# Substitutions in a nanobody against a ParE-like toxin domain

A proline near the N-terminus of a bacterial ParE-like toxin domain-containing protein presents its rigid, nonpolar ring at the start of a helix. That helix and the neighboring strands form the site considered here.

Target sequence: MRHFASPSYWECYERLPENIRNIANKNFKLLKTNPSLPSLHLKKVKRYYSVRIGMKYRALGIGIKEGILWFWIGTHSEYDKIISQIG

Starting nanobody: QVQLVETGGGLVQPGGSLRLSCAASGFTFIVLDLGWARQVPGKGLEWVSYIGVVGITYYQDSVKGRFTISRDNAKSTVYLQMNSLKPEDTAVYYCATLLVDDRDEIVPSSWGQGTQVTVSS

The predicted pose of the binder on its target:
Amino acid sequence: MRHFASPSYWECYERLPENIRNIANKNFKLLKTNPSLPSLHLKKVKRYYSVRIGMKYRALGIGIKEGILWFWIGTHSEYDKIISQIG
Amino acid sequence: QVQLVETGGGLVQPGGSLRLSCAASGFTFIVLDLGWARQVPGKGLEWVSYIGVVGITYYQDSVKGRFTISRDNAKSTVYLQMNSLKPEDTAVYYCATLLVDDRDEIVPSSWGQGTQVTVSS
Repeated sequence: MRHFASPSYWECYERLPENIRNIANKNFKLLKTNPSLPSLHLKKVKRYYSVRIGMKYRALGIGIKEGILWFWIGTHSEYDKIISQIG
Repeated sequence: QVQLVETGGGLVQPGGSLRLSCAASGFTFIVLDLGWARQVPGKGLEWVSYIGVVGITYYQDSVKGRFTISRDNAKSTVYLQMNSLKPEDTAVYYCATLLVDDRDEIVPSSWGQGTQVTVSS
């Protein structure tokens, strides 16, 4: 499974605290090598994918032909709002 | 597969305006980053503008203040309002979805067929 990111993902990423950016980098390396690792909490919610980034952050992706396109990263409270809106 | 259809091109005099539309189908529009590239005769492809899921926008310097990109998620459509058009804006305009590649460059993932804009001098 291949992983891609959009410009919007990287814009959200650049707004994160430095320690959260470091956790995101580590977790996406692990996604590429061992996506079943339980600490990642990779989930499919409807047609979207999510992973945990530390205690209070999540990333969102959508399935594409070649893999997963990650389009957003932010707090878990923002995540809850987005998931309710994008169905 | 996302499908993109551009409309709104045409012939216009310098100083005039056009509004390009890009209708998207076959994918979840609201999670896509979308943009406009143009094929200028003799210069190749260049990015004109793009708009992200969270409202992030980019404009190339030559179009800032004249062009405005927007999206309507209910209609799954991206617009490019082009004002104060100049002969150098003459090009085929393509709508595209966006990725960031391994070199951190923004690249197109899917393209429309393009729409011709001609600004006569």

All structures here are computed, so every effect on binding is a prediction rather than a measurement. Numbering runs sequentially along each chain and follows no antibody scheme.

Initially, binder residues D33, L98, V100 and I106 surround the proline, target P7, while binder F27, T28 and V31 lie against target I62. Each trial modifies the parent sequence, the best design so far, which is replaced only when a variant outranks it.

## Trial 1: T28N and D33F

In CDR1, T28 touches target I62, while D33 contacts target P7 and hydrogen-bonds to the side chain and backbone of target S8. The variant ranks far lower and has no reliable pose. Phenylalanine cannot make aspartate's hydrogen bonds, a plausible cause, although this trial does not separate the substitutions.

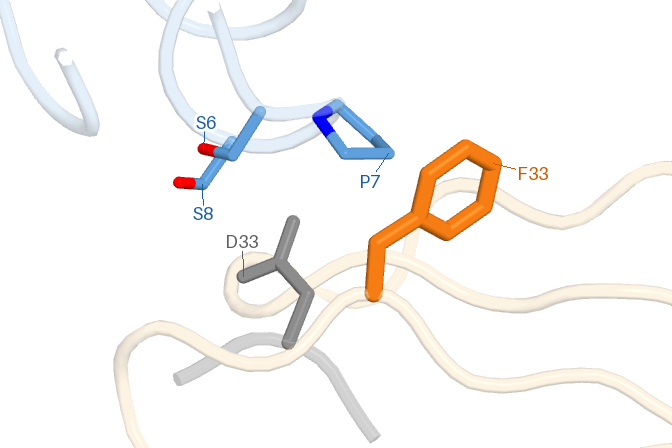
D33F beside target S6, P7 and S8, with the old side chain gray, the new one orange and target residues blue. The close-ups each come from a single predicted structure, whose polar contacts are dashed; the text counts only contacts that most of the models share.

## Trial 2: F27Y and I30L

Also in CDR1, F27 rests on target I62 and I30 on target I86. The variant is predicted to bind better and becomes the parent sequence. Y27 keeps target I62, reaches I64 and hydrogen-bonds to the G63 backbone, whereas L30 makes no lasting contact. The added hydroxyl may explain the gain, but neither substitution is tested alone.

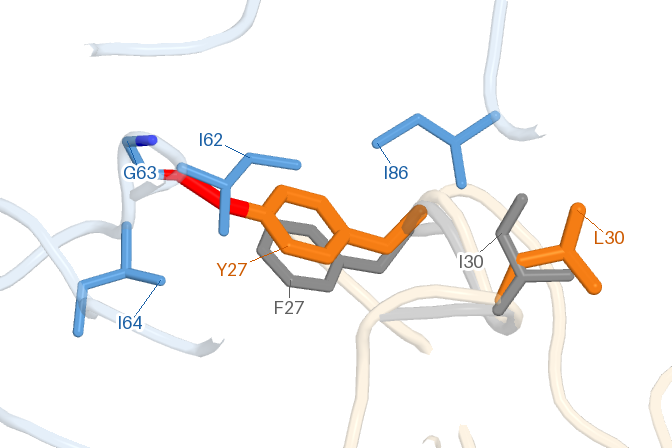
F27Y and I30L with target I62, G63, I64 and I86.

## Trial 3: L32W

L32 in CDR1 only grazes target L69. With tryptophan, the ranking is essentially unchanged, so leucine stays. The larger ring meets target I62, I64 and L69, yet this extra nonpolar contact brings no clear predicted benefit.

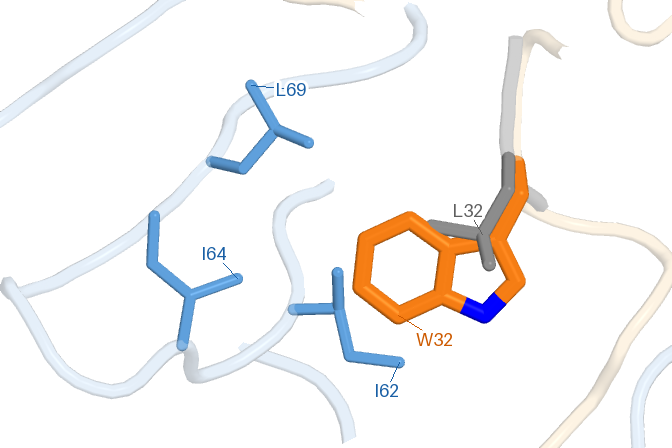
L32W with target I62, I64 and L69.

## Trial 4: I106W

I106 in CDR3 lies against target P7. Tryptophan makes the modelled interaction much weaker. W106 finds no consistent contact with the target, suggesting that its indole ring does not fit the space beside the proline.

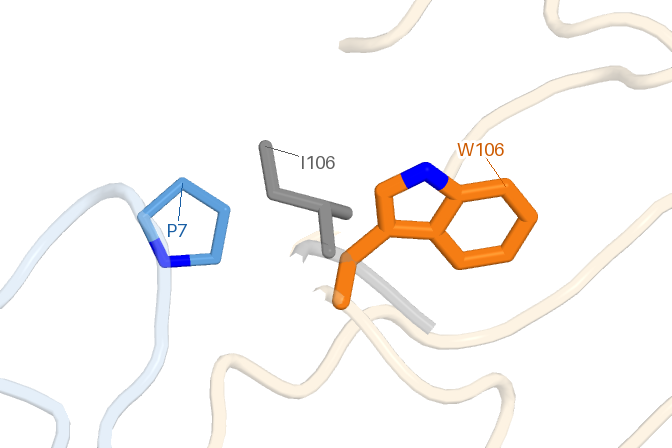
I106W with target P7.

## Trial 5: Y27E and D33S

These substitutions replace the tyrosine lying along target I62, G63 and I64 and the aspartate bonded to target S8. The variant is far inferior by the score, and its placement is uncertain. Lost aromatic packing, lost carboxylate hydrogen bonds or both could be responsible.

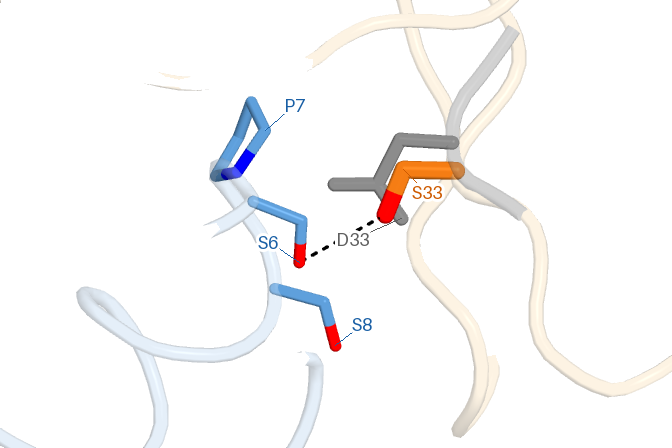
D33S with target S6, P7 and S8.

## Trial 6: D33S

Here Y27 stays, and only D33, the partner of target P7 and S8, changes. The design ranks far lower, again without a dependable pose, so D33S alone suffices for a large loss. Serine is polar, but probably too short to replace a carboxylate that engages both side chain and backbone.

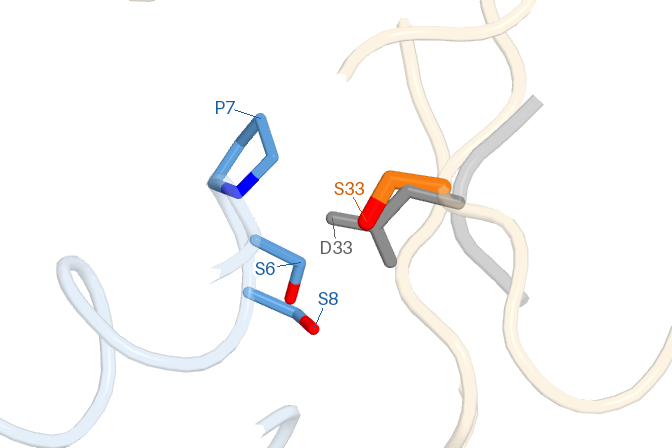
The single substitution D33S with target S6, P7 and S8.

## Trial 7: V31L and I56Q

V31 in CDR1 sits among target Y48, I62, F71 and I86, and I56 in CDR2 touches target E11. The variant is predicted to bind much worse, and no convincing complex emerges. Leucine may overfill the hydrophobic pocket, or glutamine may pack less well than isoleucine; their effects cannot be separated.

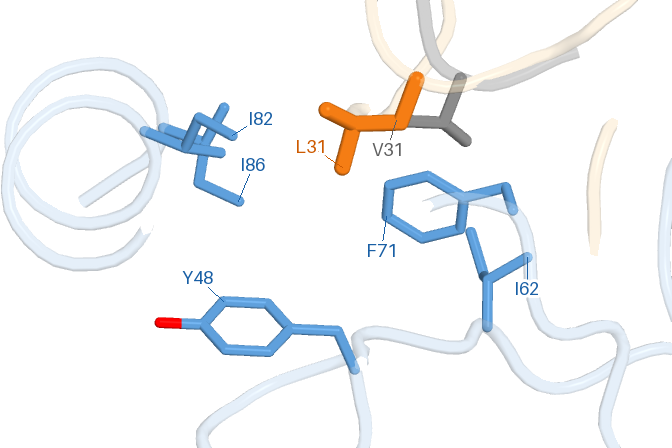
V31L with target Y48, I62, F71, I82 and I86.

## Trial 8: D33L

Leucine has roughly the shape of the aspartate that contacts target P7 and S8, but is nonpolar. The modelled interaction becomes far weaker, with no well-defined pose. Shape alone appears insufficient without the hydrogen bonds to target S8.

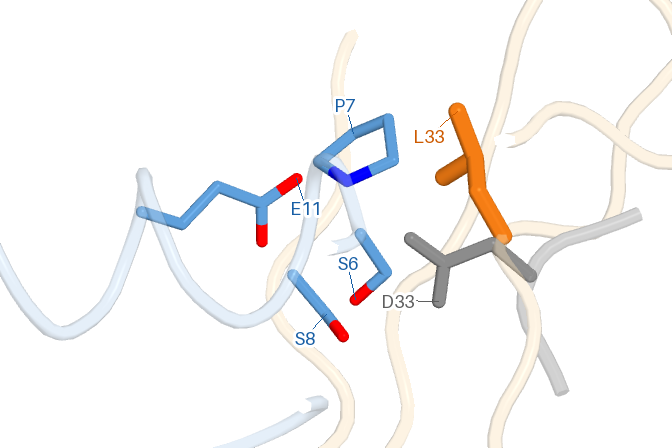
D33L with target S6, P7, S8 and E11.

## Trial 9: S109E

S109 in CDR3 has no persistent contact with the target. Glutamate ranks higher and is carried forward. E109 lies against target I64; elsewhere, binder V54 gains contact with target E11 and binder Y50 leaves target P7. No salt bridge appears, so the benefit may come from the longer side chain's reach or from these small rearrangements.

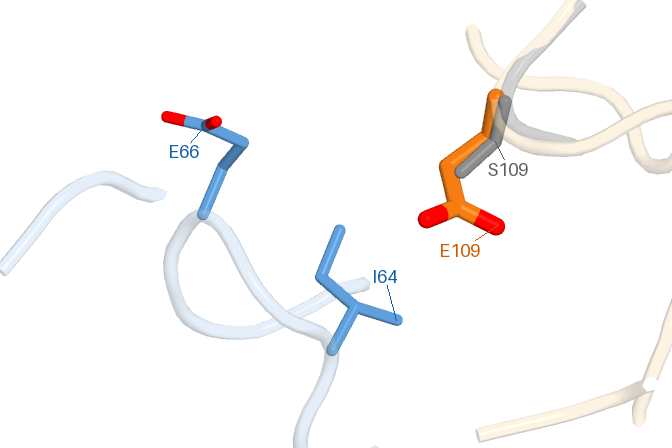
S109E with target I64 and E66.

## Trial 10: L98Q

L98 in CDR3 rests against target P7. The glutamine variant is far inferior by the score and cannot be placed with confidence. A polar amide is probably a poor replacement for hydrocarbon against the proline ring.

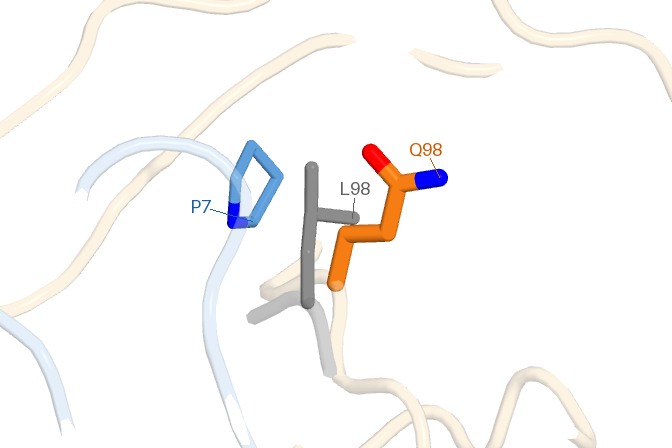
L98Q with target P7.

## Trial 11: T28G

T28 contacts target I62, and glycine removes its side chain. The modelled interaction gets stronger, and G28 joins the parent sequence. It only brushes target I62, so the contacts do not explain the gain. Glycine's backbone freedom may let CDR1 settle more comfortably.

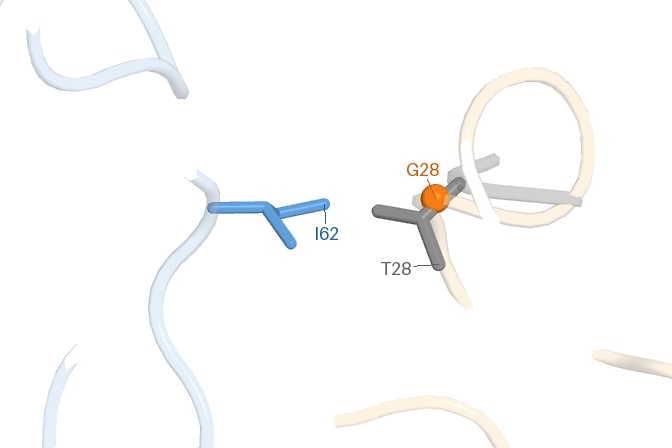
T28G with target I62.

## Trial 12: I106F

Phenylalanine replaces the isoleucine beside target P7. This design ranks far lower, even though F106 still touches the proline and binder Y50 regains contact with it. Together with I106W, the result suggests that an aliphatic side chain fits here better than a broad aromatic ring.

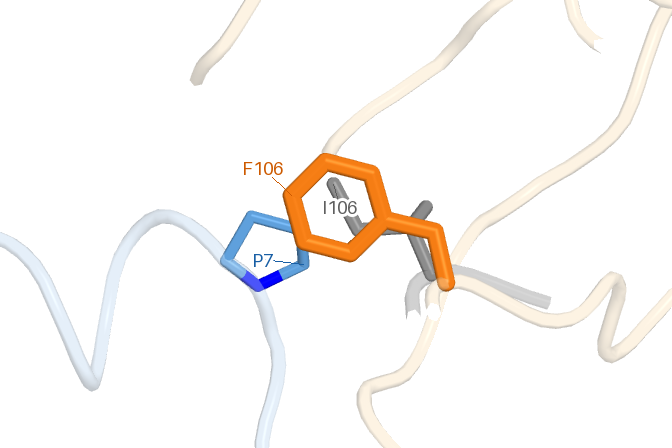
I106F with target P7.

## Trial 13: G28Y and L98R

G28 lies at the edge of target I62, and L98 contacts target P7. The variant is predicted to bind much worse, and its pose shifts. Y28 meets target I62 and hydrogen-bonds to the target G63 backbone, while R98 stays against the proline.

Binder L99 and D101 gain contacts with target L69 and F4, respectively, and binder D102 forms a salt bridge with target K32. However, binder I106 loses target P7 and binder E109 loses target I64. Either bulk at position 28 or charge at 98 could displace the nanobody, and the new contacts apparently do not compensate.

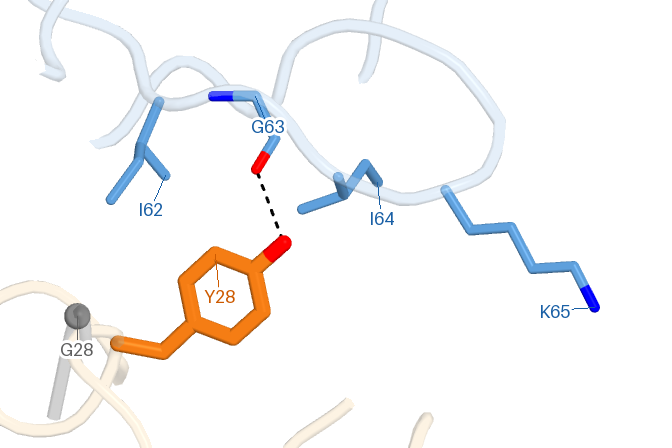
G28Y with target I62, G63, I64 and K65.

## Trial 14: V31P

V31 occupies the pocket formed by target Y48, I62, F71 and I86. With proline, the modelled interaction is much weaker. P31 keeps the rest of the pocket but loses target I86, and binder Y27 comes away from target I62. Proline's constrained backbone may distort CDR1.

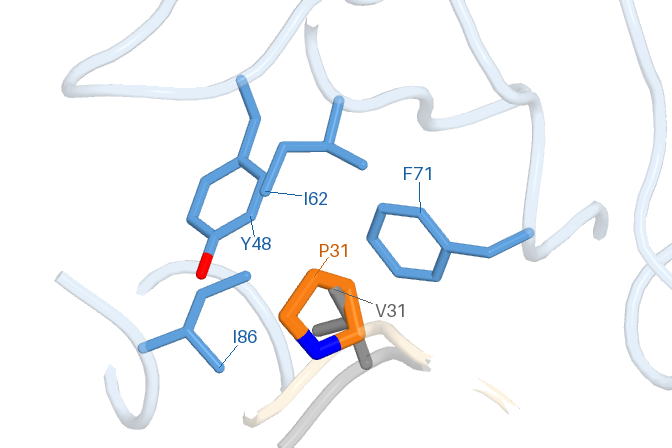
V31P with target Y48, I62, F71 and I86.

## Trial 15: L98F

The leucine against target P7 becomes phenylalanine. The variant ranks about level with the parent sequence, which keeps L98. Binder F98 and Y50 both touch the proline, and target E11 gains a hydrogen bond from binder Y58 while losing binder I56. Given the glutamine result, nonpolar character seems more important at position 98 than exact shape.

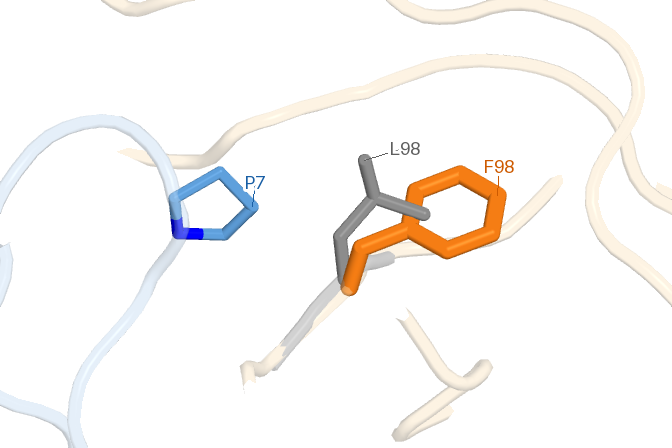
L98F with target P7.

## Trial 16: V31I

Isoleucine adds one carbon to the valine nestled among target Y48, I62, F71 and I86. The variant is predicted to bind worse. I31 loses target Y48 while keeping the others, suggesting that even a modest enlargement changes how the residue sits.

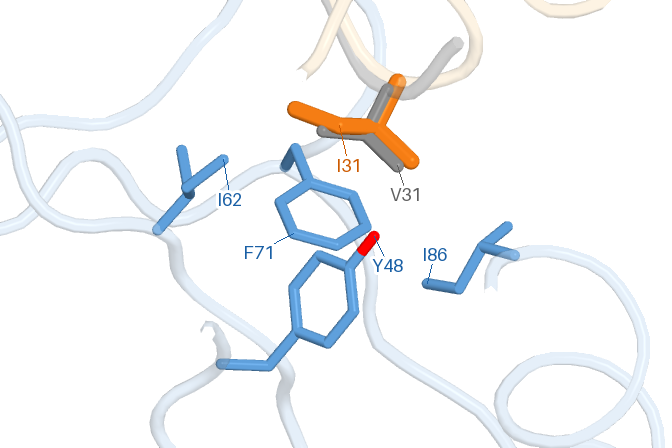
V31I with target Y48, I62, F71 and I86.

## Trial 17: V31H and L99I

V31 fills the same pocket, while L99 in CDR3 touches target F4. The pair ranks far lower. I99 retains target F4, and H31 hydrogen-bonds to target Y48 and touches F71, but loses I62 and I86. Binder L32 replaces Y27 against target I62, and binder Q1 reaches target I64. A polar ring probably suits this pocket poorly, though L99I may contribute.

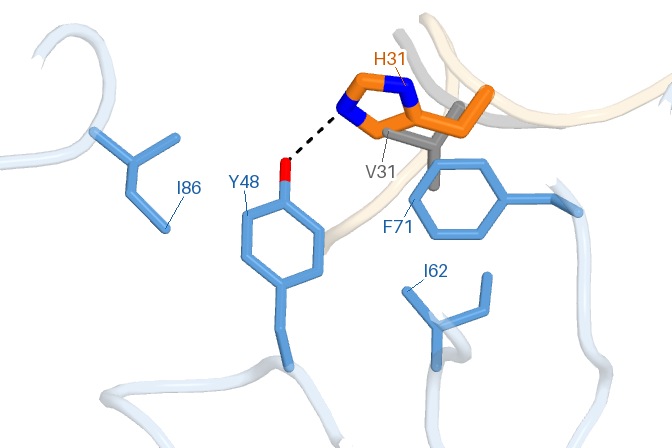
V31H with target Y48, I62, F71 and I86.

## Trial 18: D33F

D33, which touches target P7 and hydrogen-bonds to target S8, now becomes phenylalanine with no accompanying substitution. The variant is far inferior by the score and yields no trustworthy pose. As with serine and leucine, loss of the carboxylate is the likely cause.

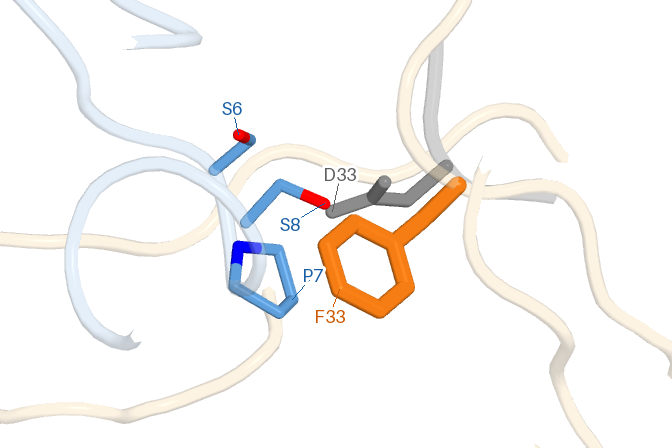
D33F laid onto the earlier design's pose, with target S6, P7 and S8.

## The design with F27Y, T28G, I30L and S109E

The best design overall is: QVQLVETGGGLVQPGGSLRLSCAASGYGFLVLDLGWARQVPGKGLEWVSYIGVVGITYYQDSVKGRFTISRDNAKSTVYLQMNSLKPEDTAVYYCATLLVDDRDEIVPESWGQGTQVTVSS

It ranks far above the starting nanobody, and its interface is predicted with confidence. In this model, binder Y27 lies against target R47 and I62, without its earlier hydrogen bond to target G63.

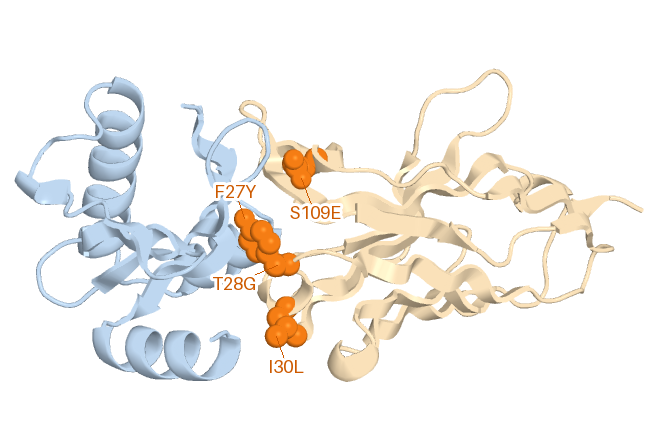
The whole final complex, with the target pale blue, the binder pale orange and side chains that differ from the start as orange spheres.

## What this target wants from a binder

At the target helix, the predictions favor a polar anchor beside nonpolar packing. Binder D33 hydrogen-bonds to target S8, while binder L98, V100 and I106 surround target P7. Position 98 accepts leucine or phenylalanine, whereas 106 favors isoleucine over the aromatics tried. The backbones of binder V53 and V100 also bond to target S8 and A5, respectively, although neither position is varied.

At the target strands, the predictions favor valine at binder position 31, in the pocket of target Y48, I62, F71 and I86. Around it, they favor binder G28, E109 and Y27, the last introduced together with L30.

They argue against replacing binder D33, enlarging or constraining V31, putting a polar side chain at 98 or placing an aromatic ring at 106. Extra contacts alone do not ensure better predicted binding.